Exploring a minibinder for FlgN

The target is the FlgN protein from Crateriforma, possibly a single domain of it: MTNPTWQQRVADYADRLAEINESIDLILDETRVGTINVKSEELKASQEALSAQVQNLQNMLAEREELLAADDAVGSGTTLRTRLISTRRIDDARLAKRLDEVGRQIEVTRERSVALFVCQYHLANLGQELIRLLSGSTGGDTYGHKIGKPDTTERGRGGGLFNEAA

The starting design is an 84-residue minibinder: MSPFLPWFALLVRIFRLLFRALDGGPRDDESTRRLDERIARAARDLADEIERELRRRPDPDGPEDREAREAIDMLRSFARAVLR

Every structure and binding effect here is computed, and none is measured.

How would you rate I14V + L22M as a change to the starting design, our first baseline? Prediction: most likely neutral. In the binder's first helix, the smaller Val14 keeps the target's Ile24 and Leu50 but loses Val54. Met22 retains the target's Leu17 and Leu99 and adds Val102, Gly103 and Ile106. Gain and loss may cancel, and the baseline stays.

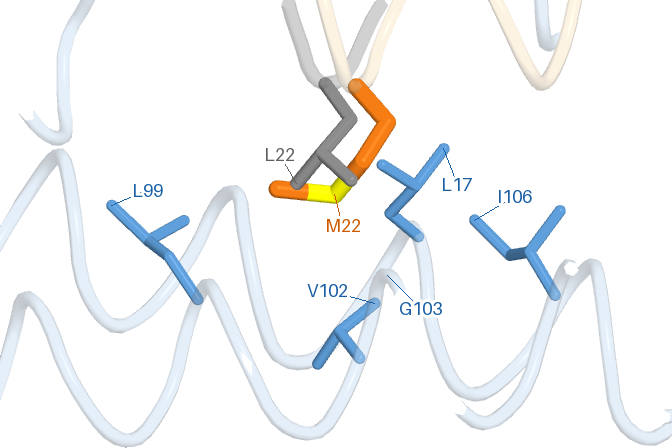
L22M near target Leu17, Leu99, Val102, Gly103 and Ile106, with the old side chain gray, the new one orange and target residues blue. In every panel, a dashed line is a polar contact in that particular model; some don't hold up in repeat predictions, and the text doesn't count them.

After V12I + R20E + L46E, how well does the binder bind? Prediction: probably better than before. Binder position 12 has no steady contact either way, and Glu20 rests on the target's Leu61 as arginine did. In the second helix, Glu46 gives up leucine's faint touch on target Leu123 and Gly127. The pose shifts, but the contacts neither explain the gain nor single out a mutation. All three enter the baseline.

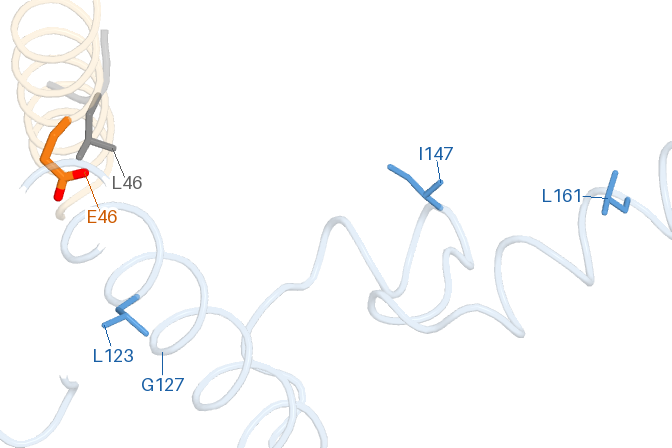
L46E with target Leu123, Gly127, Ile147 and Leu161.

Does T32H leave binding unchanged? Prediction: yes, essentially. In the binder's second helix, Thr32 only grazes the target's Arg110, whereas histidine lies against Arg110 and Glu107 and hydrogen-bonds to the latter. Such a bond may merely replace one to water. We keep threonine.

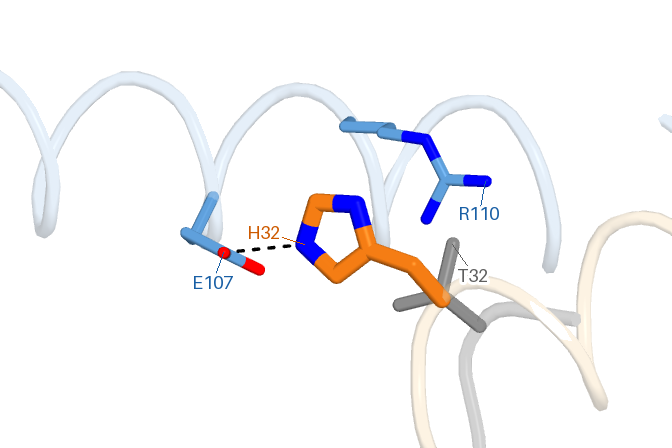
T32H with target Glu107 and Arg110.

How does F8Q + F15V compare with the baseline? Prediction: it probably underperforms. The binder's Phe8 lies against target Val33, Leu116 and Phe117; glutamine instead meets Phe117 and Gln120, hydrogen-bonding to the Phe117 backbone. The binder's Phe15 spans target Ile106, Thr109, Arg110 and Ser113, while valine reaches only Arg110. Lost aromatic surface is a plausible cost, though we cannot divide it between the two.

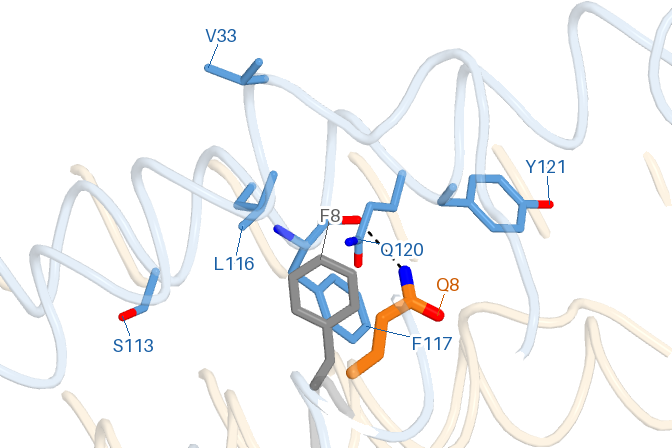
F8Q with target Val33, Ser113, Leu116, Phe117, Gln120 and Tyr121.

What would you make of F8R + A21L? Prediction: most likely very harmful. No reliable pose emerges, so we must reason from the old contacts. Arginine would bring a charge to the binder's Phe8 site, among nonpolar neighbors. Leucine might crowd the place where binder Ala21 touches target Leu17 and makes a backbone hydrogen bond to Tyr13. Either could be responsible.

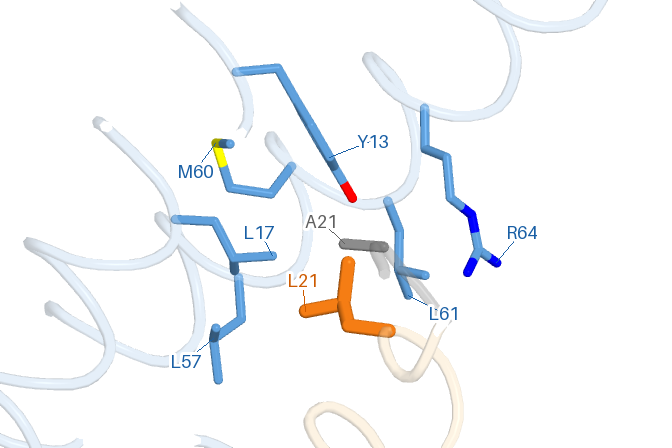
A21L with target Tyr13, Leu17, Leu57, Met60, Leu61 and Arg64.

How well does the binder bind with F15L + D23R? Prediction: probably less well than before. Binder Leu15 keeps the target's Thr109 and Arg110 but loses Ile106 and Ser113. Arg23 forms a salt bridge with target Glu107, where aspartate only brushed Arg64 and Thr79, and the pose shifts. Both variants that shrink Phe15 fall behind, suggesting that the ring matters, although neither tests it alone.

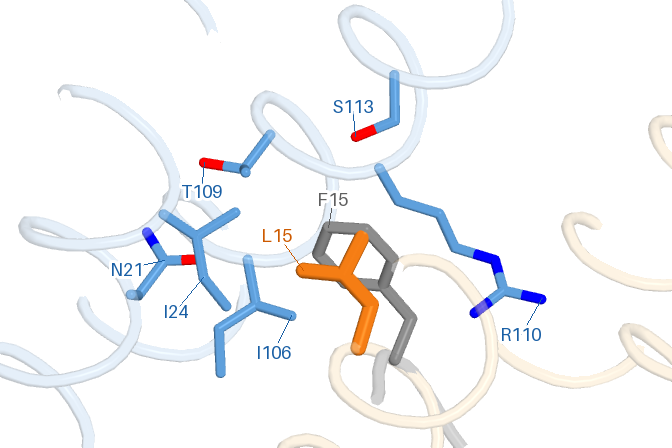
F15L with target Asn21, Ile24, Ile106, Thr109, Arg110 and Ser113.

Is binding the same after R13F + L18T + R27A? Prediction: no, it drops sharply, and the complex cannot be placed with confidence. In the baseline, binder Arg13 skims target Val54 and Gln58, Leu18 sits against target Leu17, Leu57 and Ile106, and the loop residue Arg27 pairs with target Glu107. A small, polar threonine in that greasy patch is a reasonable suspect, but it is not isolated.

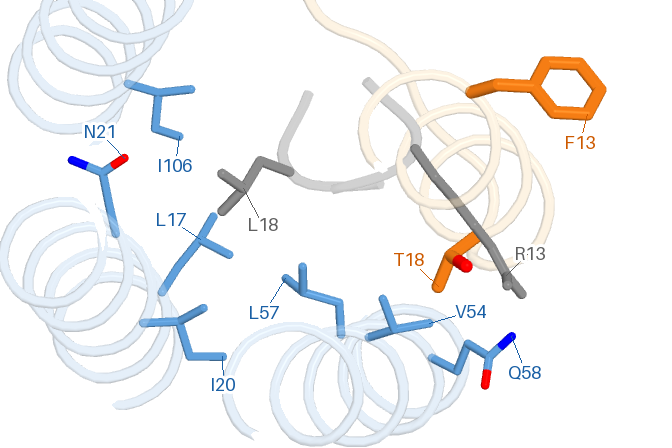
L18T and R13F laid onto the earlier design's pose, with target Leu17, Ile20, Asn21, Val54, Leu57, Gln58 and Ile106.

Where does F8M + R27A stand against the baseline? Prediction: it probably matches it. In a shifted pose, binder Met8 holds target Phe117 but loses Val33 and Leu116, and Ala27 gives up the salt bridge to Glu107. That bridge seems dispensable, which points toward positions 13 and 18 in the previous variant. The baseline stands.

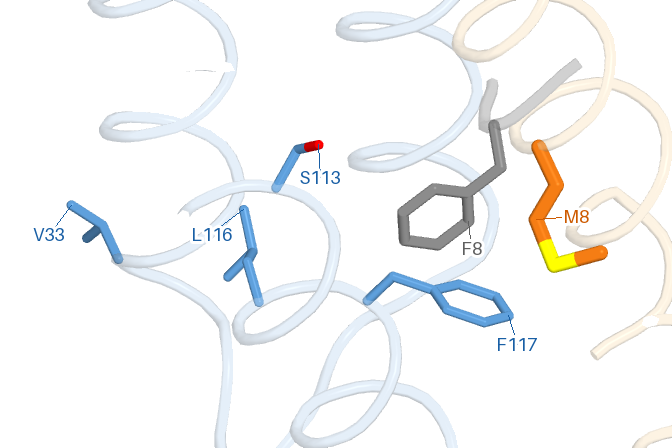
F8M with target Val33, Ser113, Leu116 and Phe117.

How would you rate L17K? Prediction: most likely very harmful. The binder's Leu17 lies on target Val54 and Leu57, and lysine leaves no trustworthy pose. Burying a charge against these hydrocarbon side chains would be costly, which probably explains why this single mutation does so much.

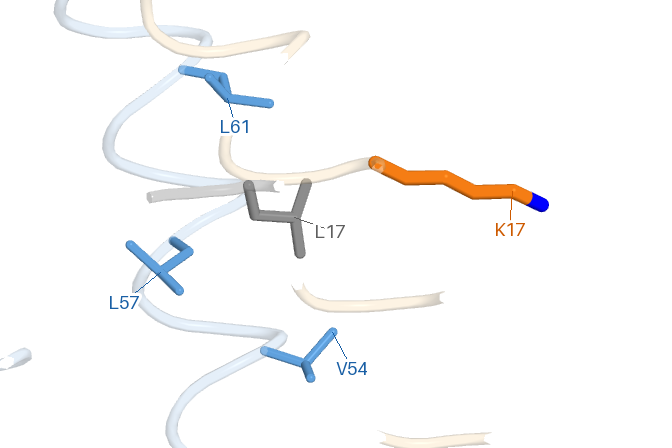
L17K laid onto the earlier design's pose, with target Val54, Leu57 and Leu61.

After W7I + F8Q + A42F, how well does the binder bind? Prediction: probably about as well as before. Binder Trp7 touches target Leu28, Thr31, Val33, Leu43, Ser46, Gln47 and Leu50, with a hydrogen bond to Ser46; isoleucine keeps just Thr31, Leu43 and Gln47. Gln8 again bonds to the target's Phe117 backbone, and Phe42 grazes target Val118 where alanine grazed Tyr121. The shifted pose may compensate for the lost rings. Nothing is carried forward, but tolerance of Gln8 here casts more suspicion on the earlier F15V.

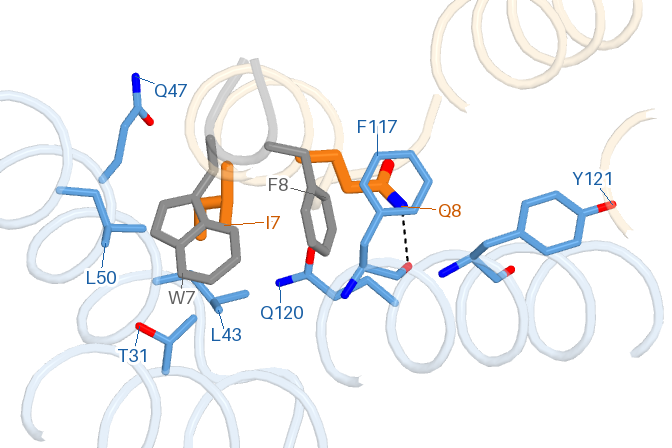
W7I and F8Q with target Thr31, Leu43, Gln47, Leu50, Phe117, Gln120 and Tyr121.

Does A21I leave binding unchanged? Prediction: no, it goes down. Binder Ile21 keeps target Leu17 and adds Leu57 and Leu61, while its backbone hydrogen bond moves from Tyr13 to Arg64. But the pose shifts, and the binder's Trp7 loses target Leu28. Extra bulk here may displace the helix, a reading that also fits the variant containing A21L.

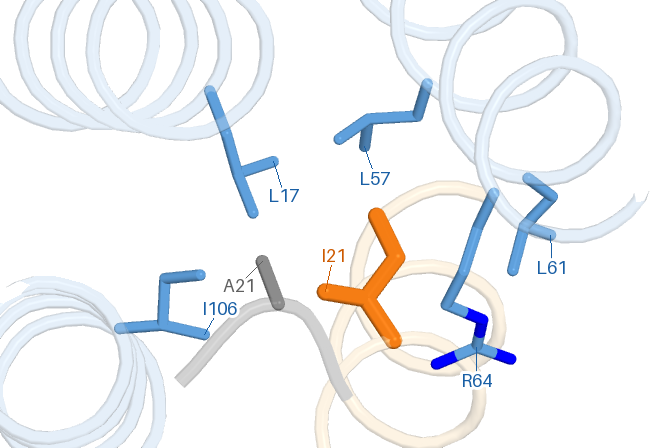
A21I with the old binder laid onto the new pose, near target Leu17, Leu57, Leu61, Arg64 and Ile106.

How does I39L compare with the baseline? Prediction: it probably outperforms it. In the binder's second helix, Ile39 contacts target Val114 and Phe117, whereas leucine lies on Arg110 and Glu111. Even charged side chains have hydrocarbon stems to lean on, and leucine, branching farther from the backbone, may fit them better while also favoring a helix. Leu39 joins the baseline.

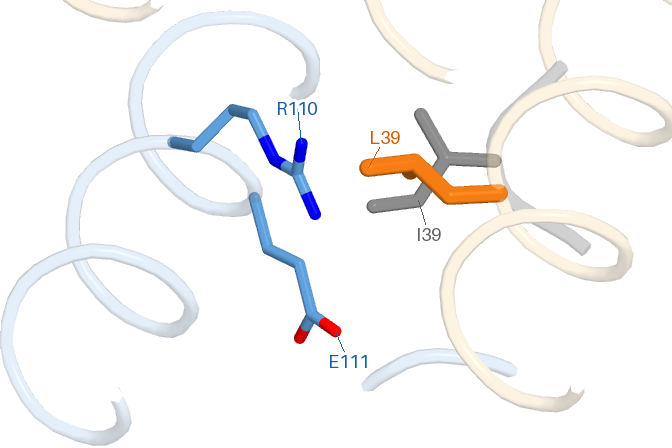
I39L with the old binder laid onto the new pose, near target Arg110 and Glu111.

What is your verdict on L22F? Prediction: most likely harmful. Binder Leu22 fits against target Leu17, Leu99 and Val102. Phenylalanine keeps Leu99 but trades the others for Gly103 and Ile106. The tolerated methionine reached these too without letting go, so a rigid ring may simply be the less suitable shape. Leucine stays.

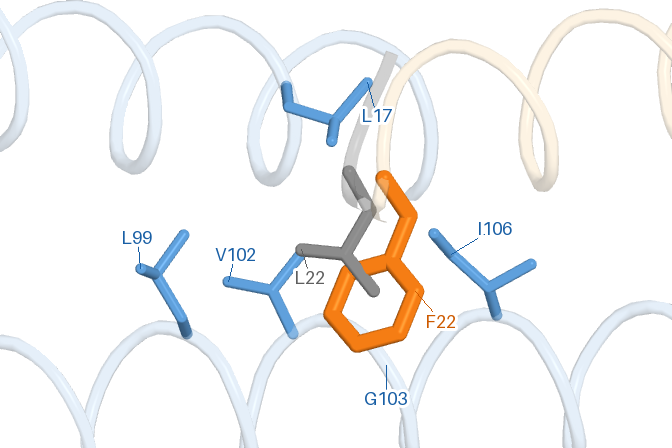
L22F with target Leu17, Leu99, Val102, Gly103 and Ile106.

How well does the binder bind with D23Y + A42F? Prediction: probably better than before. Binder Asp23 hardly reaches target Arg64, Thr79 and Arg81, while tyrosine settles on Gly103, whose lack of a side chain leaves room for a ring. Phe42 covers target Val114 and Val118, where alanine had no steady contact. Both add packing and both are carried forward, though their shares are unknown, and A42F also appeared in a neutral variant.

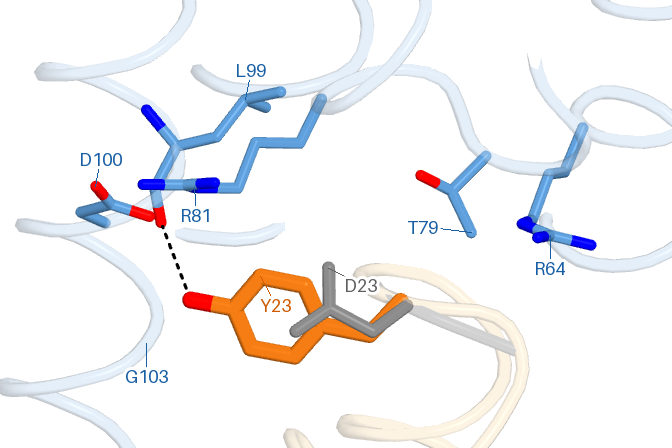
D23Y with target Arg64, Thr79, Arg81, Leu99, Asp100 and Gly103.

Is binding the same after W7V? Prediction: no, it goes down. Binder Trp7 now spans target Leu28, Thr31, Leu43, Gln47, Leu50 and Leu116 and hydrogen-bonds to Ser46. Valine scarcely reaches Leu43, Gln47 and Leu50 and cannot make that bond, so it probably leaves the site underfilled. Isoleucine was tolerated earlier, but with other mutations and a shifted pose.

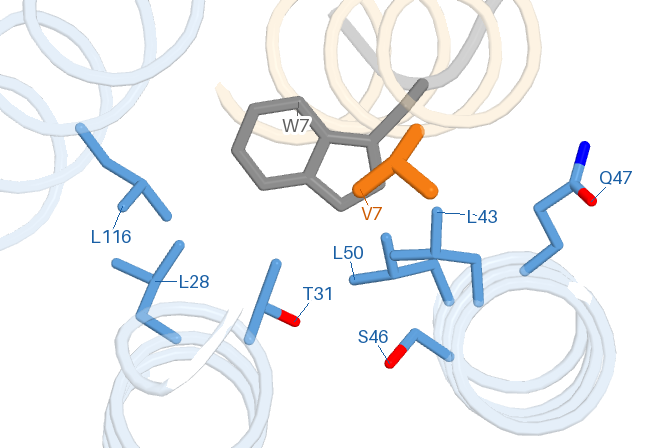
W7V with target Leu28, Thr31, Leu43, Ser46, Gln47, Leu50 and Leu116.

Where does W7V + F19K + D45L stand against the baseline? Prediction: it probably underperforms. Binder Val7 again makes only glancing contact. Phe19 had covered target Ile106, Glu107 and Arg110; lysine loses that packing and puts a positive charge near Arg110. Binder position 45 has no steady contact either way. Since W7V is unfavorable alone, we cannot assign a cost to the others.

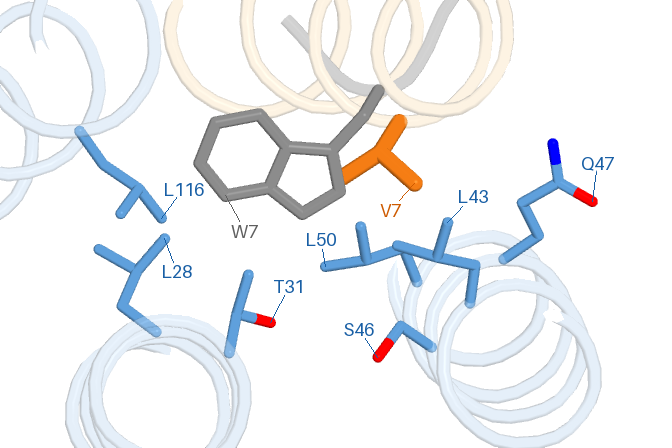
W7V in the combined variant, with target Leu28, Thr31, Leu43, Ser46, Gln47, Leu50 and Leu116.

How would you rate D45L by itself? Prediction: most likely very harmful. Neither aspartate nor leucine at this second-helix position touches the target steadily. Elsewhere, binder Trp7 loses target Leu116, and Leu39 loses Arg110 and Glu111. The effect may be indirect, but the contacts do not explain its size, or why the preceding combination suffers less.

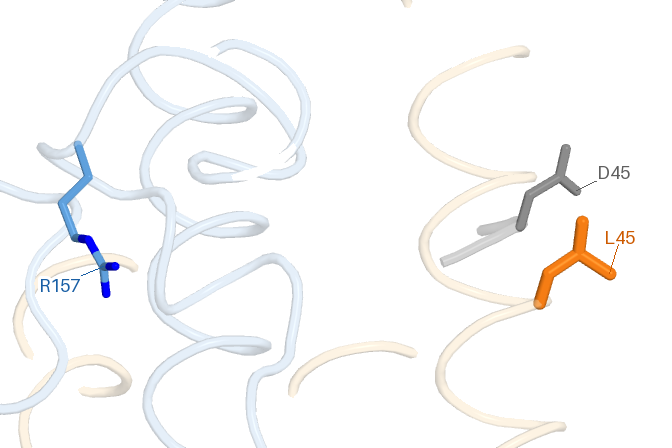
D45L with target Arg157.

The best design overall carries V12I + R20E + D23Y + I39L + A42F + L46E. It is predicted to bind far better than the start, with a confidently modelled interface: MSPFLPWFALLIRIFRLLFEALYGGPRDDESTRRLDERLARFARDEADEIERELRRRPDPDGPEDREAREAIDMLRSFARAVLR

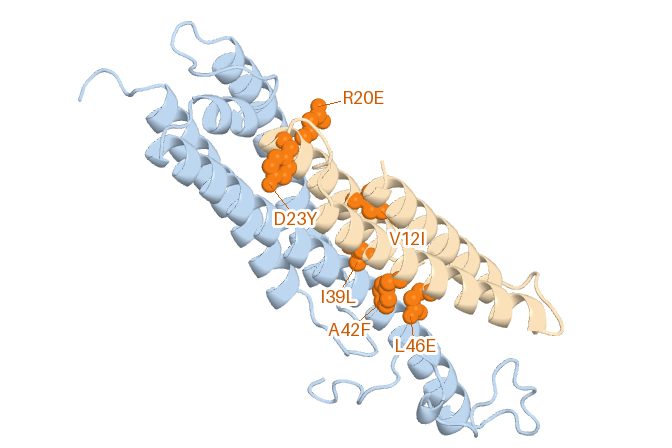
The whole final complex, with the target pale blue, the binder pale orange and side chains that differ from the start as orange spheres.

So what does this target want? The predictions favor a hydrophobic face along the binder's first helix. Trp7 fills the site around target Leu28, Leu43 and Leu50 and bonds to Ser46. Ile14, Leu17 and Leu18 cover the patch containing target Val54 and Leu57, while Phe15 and Phe19 lie across Ile106 and Arg110. Binder position 21 appears to need a small side chain and position 22 an aliphatic one. Position 8, beside target Phe117, is more forgiving, accepting methionine or glutamine in some combinations.

The predictions also favor leucine at binder position 39, against target Arg110, Glu111 and Val114, and the pairing of Tyr23 over target Gly103 with Phe42 on Val114 and Val118. Binder Glu46, adopted without a steady contact, ends up hydrogen-bonded to target His122.

They argue against a charge at binder position 17, bulk at 21, a ring at 22, valine at 7 and, less certainly, smaller residues at 15 and 18. Asp45 is worth keeping despite its lack of steady contact, and an added hydrogen bond or salt bridge does not by itself promise better predicted binding.